# Reading an antibody interface on a bacterial DUF2249 protein

A histidine flanked by two aspartates sits on a loop of our target, a bacterial DUF2249 domain-containing protein. Together with the neighboring helices, that loop forms the site facing an antibody Fv.

Target sequence: MSDSENLDVRQLVPMQRHSTIFSTWQGLAPGKSFVLINDHDPKPLYYQFDAEHTGKFTWDYLESGPETWRVRIGKTANA

Starting Fv: VH: QVQLQESGPGLVKPSETLSLTCAVSGHSMSKFGAWGWIRQPPGRGLEWIGSIFFFGITFTNPSLKSRATISVDTSKNQFSLKLNSVTAADTAVYYCARFDWWYFDPEYWGQGTLVTVSS VL: DIQLTQSPSFLSASVGDRVTIICRASQGIGKYLAWYQQKPGKAPKLLIYAASYLASGVPSRFSGSGSGTEFTLTISSLQPEDFATYYCQQGDWDSFTFGQGTKVEIK

Predicted structure:
Amino acid sequence: MSDSENLDVRQLVPMQRHSTIFSTWQGLAPGKSFVLINDHDPKPLYYQFDAEHTGKFTWDYLESGPETWRVRIGKTANA
Amino acid sequence: QVQLQESGPGLVKPSETLSLTCAVSGHSMSKFGAWGWIRQPPGRGLEWIGSIFFFGITFTNPSLKSRATISVDTSKNQFSLKLNSVTAADTAVYYCARFDWWYFDPEYWGQGTLVTVSS
Amino acid sequence: DIQLTQSPSFLSASVGDRVTIICRASQGIGKYLAWYQQKPGKAPKLLIYAASYLASGVPSRFSGSGSGTEFTLTISSLQPEDFATYYCQQGDWDSFTFGQGTKVEIK
Repeated sequence: MSDSENLDVRQLVPMQRHSTIFSTWQGLAPGKSFVLINDHDPKPLYYQFDAEHTGKFTWDYLESGPETWRVRIGKTANA
Repeated sequence: QVQLQESGPGLVKPSETLSLTCAVSGHSMSKFGAWGWIRQPPGRGLEWIGSIFFFGITFTNPSLKSRATISVDTSKNQFSLKLNSVTAADTAVYYCARFDWWYFDPEYWGQGTLVTVSS
Repeated sequence: DIQLTQSPSFLSASVGDRVTIICRASQGIGKYLAWYQQKPGKAPKLLIYAASYLASGVPSRFSGSGSGTEFTLTISSLQPEDFATYYCQQGDWDSFTFGQGTKVEIK
């Protein structure tokens, strides 16, 4: 959404994308979010958040490909 | 370097269960990664069987979903395939692989093991 | 489900030739396509991922291009060690398909 909330991982090498996303999420204040911008559906990342951070994150698709995928990933107010 | 090695019986009788294990070295399976199986009938193309993620979620080729089970033993750094009710059509070289988690491309492959389904 | 069709199914070429292999998807897949090389008796080797990125250690004579439904693998100057079968592959976490393969024979 806003420039300050976008994380475009398409510029990163694949090995760095995962750690960058989780580091960004971990650093969010409760109730805050960022927009992940990716070149494919990041659904496996949702599964990992659900397994490791159940109830502590939010996940909202803003754009669903096929070229560009945008997902708002947030931290719940009591995370 | 990640290395993968398949093991298991090379001959399986029709209607029985094909059972293979992949030993992983150079990377802990309890850490970030996805692991799976791909097969190739003699002289034919490649078919993905299924994958398991380090957090325990499994995805399986819909054509094999009723027969295939993929499991992991993190204490042994191994993962396995069981394929039930095999027929001659299941004769193939079976590869285990580490899948790139982000694009899910099989990056590191085992050497492959031929499994023949025959009486 | 997504089908991948490669053309040609086989080709014969001389050392030094430019070789082009096409992979067509039955529906749009963005840039989510990989290419593999397989030599007889060996496991496939990843060459290209995300349509155009060279995998580690792959010679620069290999290149990939395309998006959507049509993708191309090019070998700019064929070498004797490039005798192999080439596969395209698309997929994500719950669906993987491979093209039927293209066998490249060196004259």

All structures and binding effects described here come from computation rather than experiment. Numbering runs sequentially along each chain. Antibody residues carry a VH or VL label, and unlabeled residues, like that histidine, H40, belong to the target. Each candidate is compared with the parent sequence, the best design up to that point.

## The helix bearing P44 and Y47

The first candidate combines VH F54D with VL G30S/W93I. VH F54 rests on Q48, VL G30 grazes P66 and E67, and VL W93 lies against D41, K43 and P44. Predicted affinity is much higher, and this becomes the parent sequence.

VL I93 now meets P44 and Y47, VL S30 skims P66, and VH D54 has no steady partner. A compact hydrocarbon may suit the proline and tyrosine better than a bulky indole, though the three mutations share the credit. VH W102 also shifts, leaving N38 and hydrogen bonding to the P14 backbone.

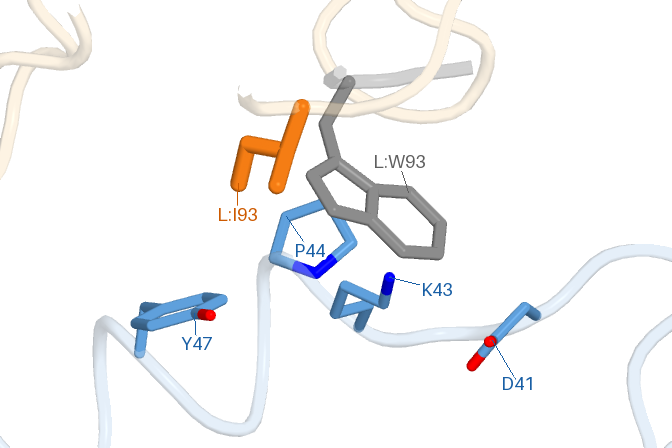
VL W93I beside D41, K43, P44 and Y47, with the old side chain gray, the new one orange and target residues blue. The close-ups each come from a single predicted structure, whose polar contacts are dashed; the discussion ignores those that don't recur across predictions.

## CDR-H3 and its neighbors

Next comes VH F32S/W102Y with VL I93V. VH F32 covers P14, M15 and H18, VL I93 touches P44 and Y47, and VH W102 nestles among P14, R17, H18, I21, P42 and L45. The combination is computed to be strongly unfavorable. No reliable binding pose emerges, plausibly because all three side chains shrink and give up nonpolar surface.

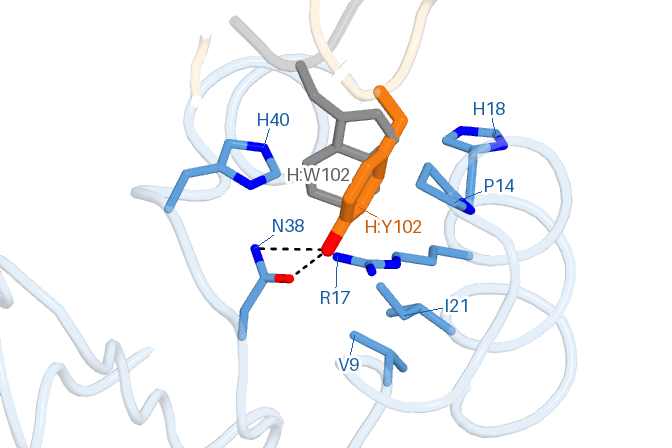
VH W102Y amid P14, R17, H18, I21, N38 and H40.

VH Y103H with VL D92A changes two polar partners: VH Y103 hydrogen bonds to R17 and D39 while leaning on H40, and VL D92 forms a salt bridge with K43. Predicted affinity falls sharply, and the model cannot place the antibody with certainty. Alanine cannot pair with lysine and histidine is shorter than tyrosine, so either could be responsible.

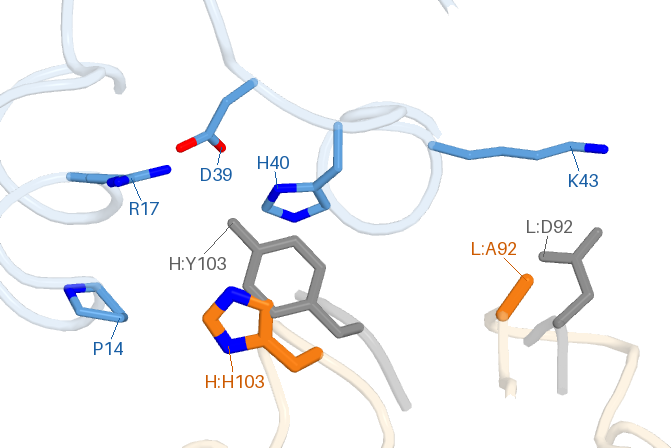
VH Y103H and VL D92A with R17, D39, H40 and K43.

VH F32N/F55S/W102L replaces the ring on P14, M15 and H18, the ring on Y47 and Q48, and the tryptophan in the pocket by I21. Predicted affinity is far lower. The pose is unresolved, and losing aromatic packing across the site is a likely cause.

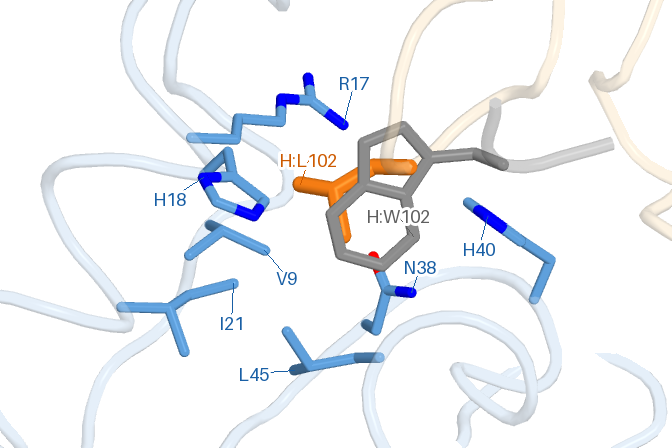
VH W102L near R17, H18, I21, N38, H40 and L45.

VH W102M/Y103N with VL D92E alters that same pocket residue, the hydrogen-bond partner of R17 and D39, and the salt bridge to K43. This is computed to be highly unfavorable, with no dependable pose. Glutamate keeps its charge, but flexible methionine and short asparagine probably cannot fill the space of two rings.

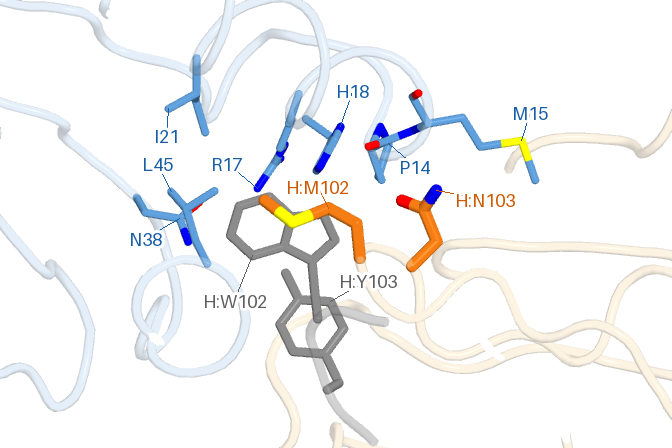
VH W102M/Y103N with P14, R17, H18, I21 and N38.

## Around H40 and Y47

VH I57V/Y103H trims an isoleucine touching A51 and revisits the tyrosine bonded to R17 and D39. Predicted affinity is higher, and both mutations enter the parent sequence.

VH V57 only brushes Y47 and A51, while VH H103 stays against H40 without the hydrogen bonds. These contacts do not explain the gain. Since histidine is tolerated here, VL D92A becomes the likelier culprit in the earlier pairing.

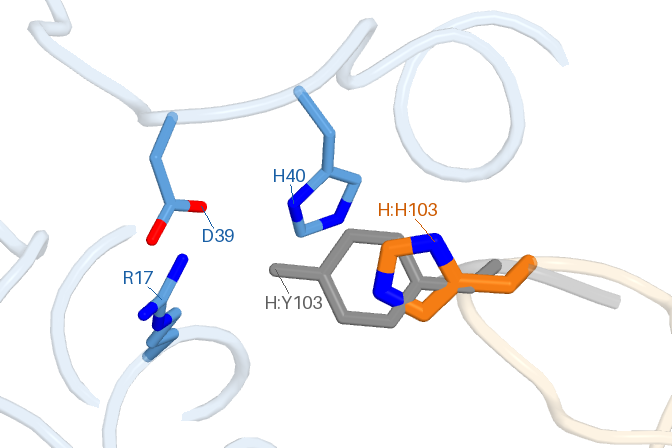
VH Y103H beside R17, D39 and H40.

In VH F55L/H103W, the outgoing phenylalanine contacts Y47 and Q48, and the outgoing histidine contacts H40. The pair is computed to be very unfavorable, and the binding mode becomes uncertain. Leucine may lack a needed flat face, or tryptophan may crowd the loop.

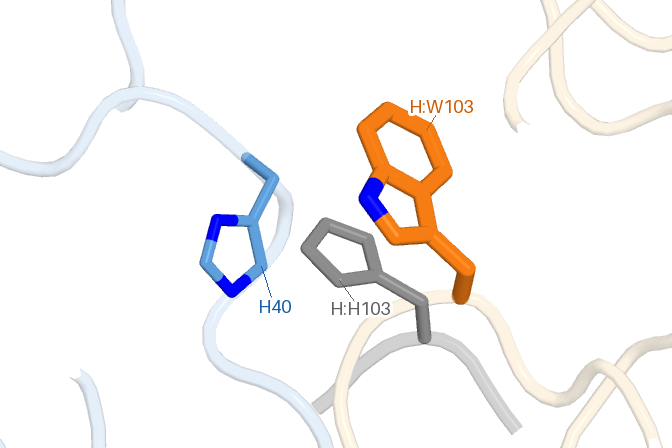
VH H103W beside H40, overlaid on the parent's pose.

## VL contacts and the adjoining VH loops

VL Y32M/D92E/I93Y changes a glancing contact with P66 and W69, the K43 salt bridge, and the packing on P44 and Y47. Predicted affinity is lower.

VL M32 reaches H40, and VL Y93 meets K43 and P44 but misses Y47. VL E92 loses the salt bridge and sits near the negatively charged D41. Its extra methylene may turn an attraction into a repulsion.

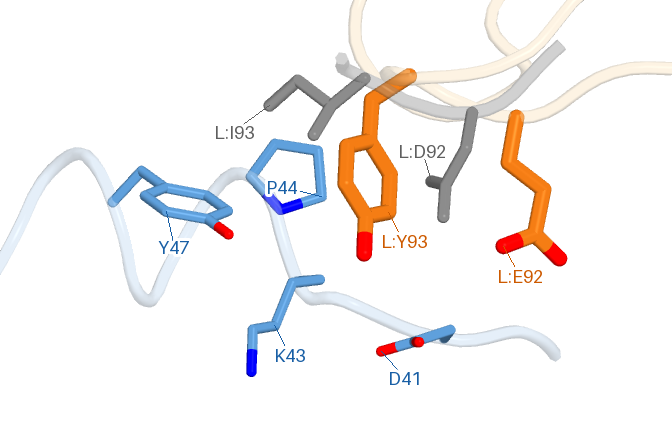
VL D92E/I93Y with D41, K43, P44 and Y47.

Another candidate joins VH F59V/W102R to VL Y32W. VH F59 rests on Y47, VH W102 now contacts P14, H18, H40, P42 and L45, and VL Y32 skirts P66 and W69. Predicted affinity drops steeply, leaving no trustworthy pose. One possible reason is that arginine brings positive charge into a partly nonpolar pocket near R17.

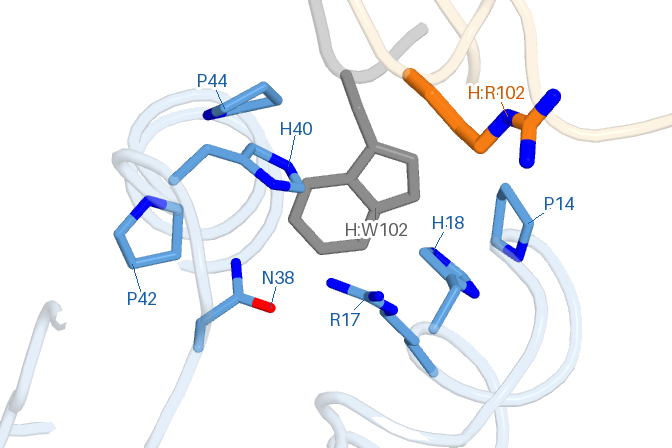
VH W102R overlaid on the parent's pose, near P14, R17, H18, H40 and P42.

VH M29I/H103W pairs a position lacking steady target contact with the histidine on H40. Predicted affinity is essentially unchanged, so the parent sequence stays.

VH I29 remains uninvolved, VH W103 lies on H40, and VL I93 picks up K43. There appears to be room for tryptophan, which points to VH F55L as the problem when those two were combined.

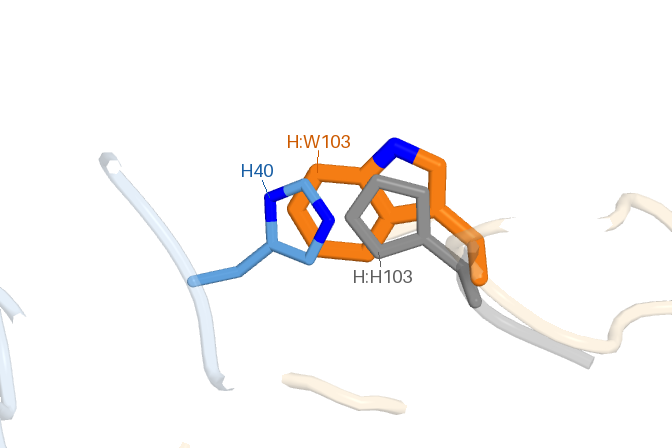
VH H103W next to H40.

VL K31E/Y32F reverses the charge of a lysine salt-bridged to E67 and removes the hydroxyl from the tyrosine near P66 and W69. The change is computed to be unfavorable. VL F32 moves onto H40, and VL E31 finds no stable partner. The lost charge pairing is a natural explanation, although it is not tested alone.

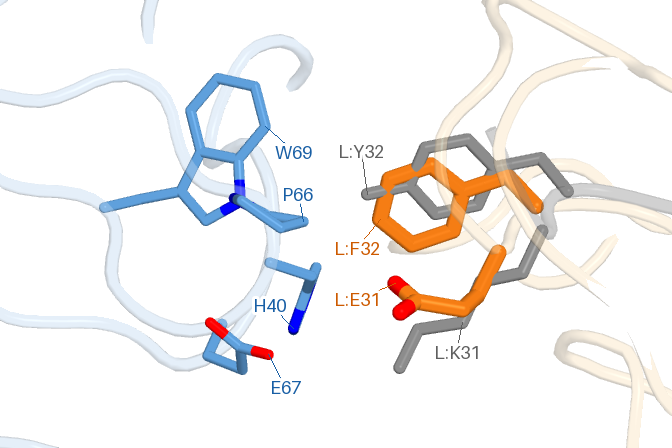
VL K31E/Y32F with H40, P66, E67 and W69.

VH F32M with VL Y32F/I93L replaces the ring over P14, M15 and H18, the tyrosine edging P66 and W69, and the isoleucine on P44 and Y47. Predicted affinity again comes out lower.

VH M32 keeps M15 and H18 but loses P14, VL F32 touches H40, and VL L93 adds K43. Methionine may fit less well than a ring, but VL Y32F appears in both this candidate and the previous one and is also suspect.

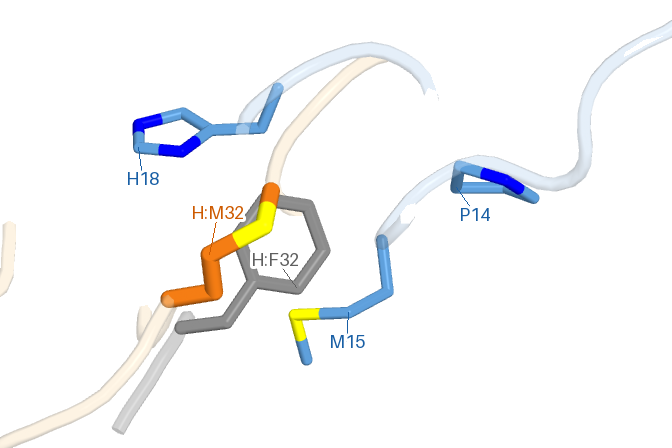
VH F32M against P14, M15 and H18.

## Over P44 and the nearby loops

VH F104K with VL S30R/I93E puts charges in place of a phenylalanine on P44, a serine just reaching P66, and the isoleucine on P44 and Y47. The result is computed to be severely unfavorable, and no clear pose is found. Burying charges against proline probably costs hydration without offering anything in return.

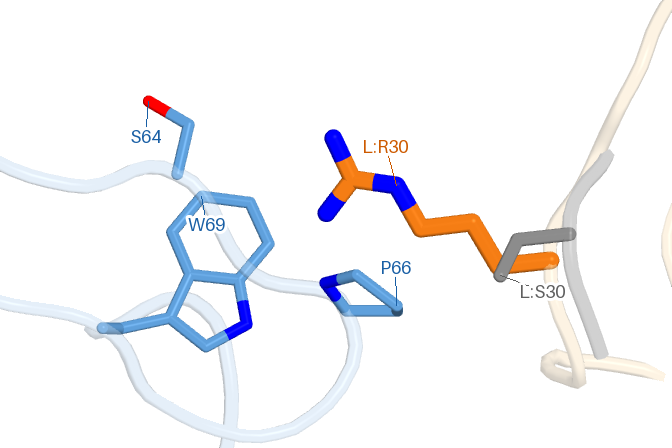
VL S30R overlaid on the parent's pose, near S64, P66 and W69.

VH W102T/F104Y with VL I93L changes the tryptophan between P14, H18 and H40, along with two side chains covering P44. Predicted affinity is much lower, and the antibody's placement is in doubt. Threonine would leave most of the tryptophan's pocket empty, which seems the likeliest cause.

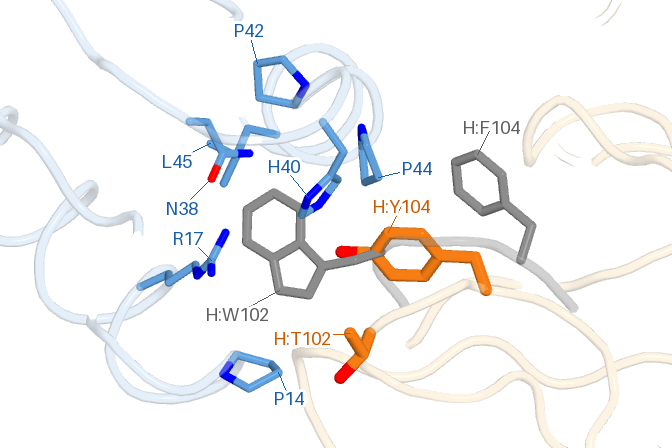
VH W102T/F104Y overlaid on the parent's pose, with P14, R17, H40, P42, P44 and L45.

## From H18 across to K43

VH F32Y/H103Y with VL Y32Q modifies the ring on P14, M15 and H18, the histidine on H40, and the tyrosine at the fringe of P66 and W69. This set is computed to be favorable and becomes the parent sequence.

VH Y103 regains hydrogen bonds to R17 and D39 and touches P14 and H40. VH Y32 contacts only H18, VL Q32 settles on H40, and VH W102 trades its bond to the P14 backbone for one to N38. The renewed polar network may help, but an earlier candidate improved while losing the tyrosine's bonds, so their value may depend on context.

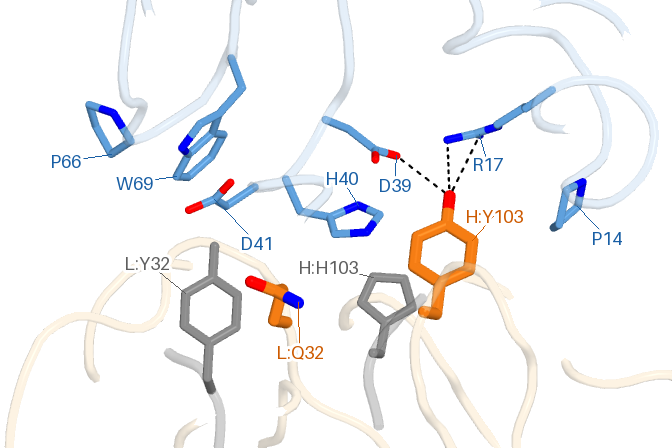
VH H103Y and VL Y32Q with P14, R17, D39, H40, P66 and W69.

VH F53W/F59L/W101F changes the ring on P44, the ring on Y47, and a tryptophan spanning H18, P44, L45 and Q48. Predicted affinity suffers a large drop.

VH W53 still touches P44, but VH L59 leaves Y47, VH F101 no longer reaches Q48, and VH W102 loses its N38 hydrogen bond. The smaller side chains apparently loosen the packing along this helix.

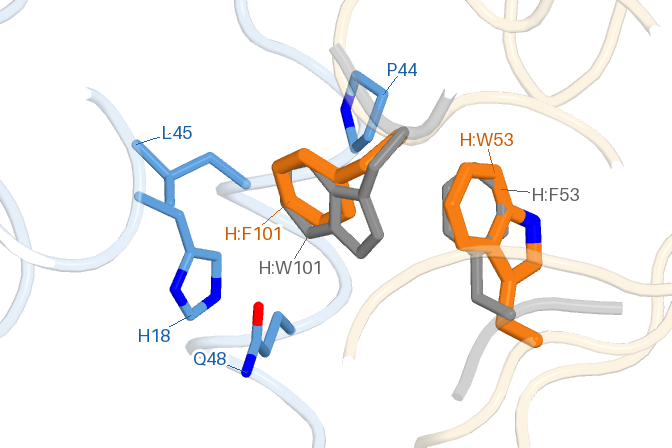
VH F53W/W101F with H18, P44, L45 and Q48.

VH F55Y/W102H adds a hydroxyl to the ring on Y47 and Q48 and shrinks the tryptophan that fits against P14, R17, I21 and P42 and bonds to N38 and H40. It is computed to be markedly unfavorable, with no convincing pose. Histidine retains a ring NH, but probably offers too little surface for the pocket.

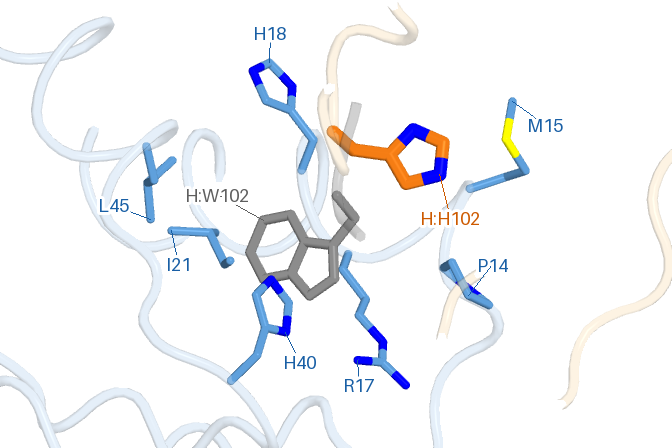
VH W102H among P14, R17, H18, I21, H40 and L45.

VH F59Y/D100R with VL D94S alters the phenylalanine on Y47, an aspartate grazing P14, and another aspartate salt-bridged to K43. Predicted affinity is far lower, and the complex has no well-defined arrangement. Removing two acids and adding an arginine plausibly clashes with a site bearing R17 and K43.

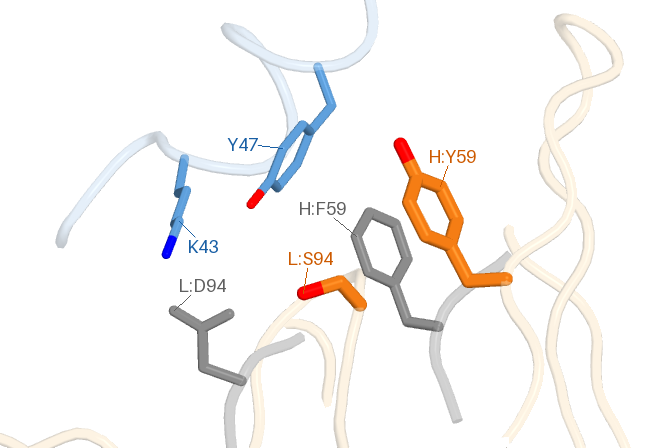
VH F59Y and VL D94S near K43 and Y47.

## The resulting interface

The best design carries VH F32Y/F54D/I57V and VL G30S/Y32Q/W93I, with VH Y103 restored. Its modelled interface is confident, and its predicted affinity is much higher than that of the starting Fv.

Final Fv: VH: QVQLQESGPGLVKPSETLSLTCAVSGHSMSKYGAWGWIRQPPGRGLEWIGSIFDFGVTFTNPSLKSRATISVDTSKNQFSLKLNSVTAADTAVYYCARFDWWYFDPEYWGQGTLVTVSS VL: DIQLTQSPSFLSASVGDRVTIICRASQGISKQLAWYQQKPGKAPKLLIYAASYLASGVPSRFSGSGSGTEFTLTISSLQPEDFATYYCQQGDIDSFTFGQGTKVEIK

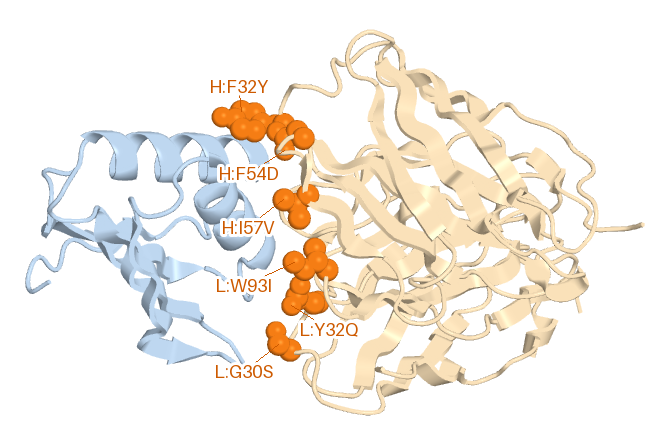
The final complex, with the target pale blue, the antibody pale orange and side chains that differ from the start shown as orange spheres.

## What this target wants

The predictions favor an aromatic core. VH W102 fills the pocket by P14, R17 and I21, and every candidate replacing it fares far worse, though always alongside other mutations. VH W101 bridges H18 and the P44 helix, while VH F55 and VH F59 cover Y47. VH 103 accepts several rings against H40, with tyrosine also bonding to R17 and D39.

Around that core, they favor a ring at VH 32 against H18, isoleucine at VL 93 near Y47, and aspartates at VL 92 and VL 94 to pair with K43. Small polar VL S30 and VL Q32 fit beside P66 and H40, and VL K31 is worth keeping on the side facing E67.

The changes to avoid, on this computed evidence, are shrinking the core tryptophans, replacing the phenylalanines on Y47, placing charges over P44, and removing or lengthening the aspartates that meet K43.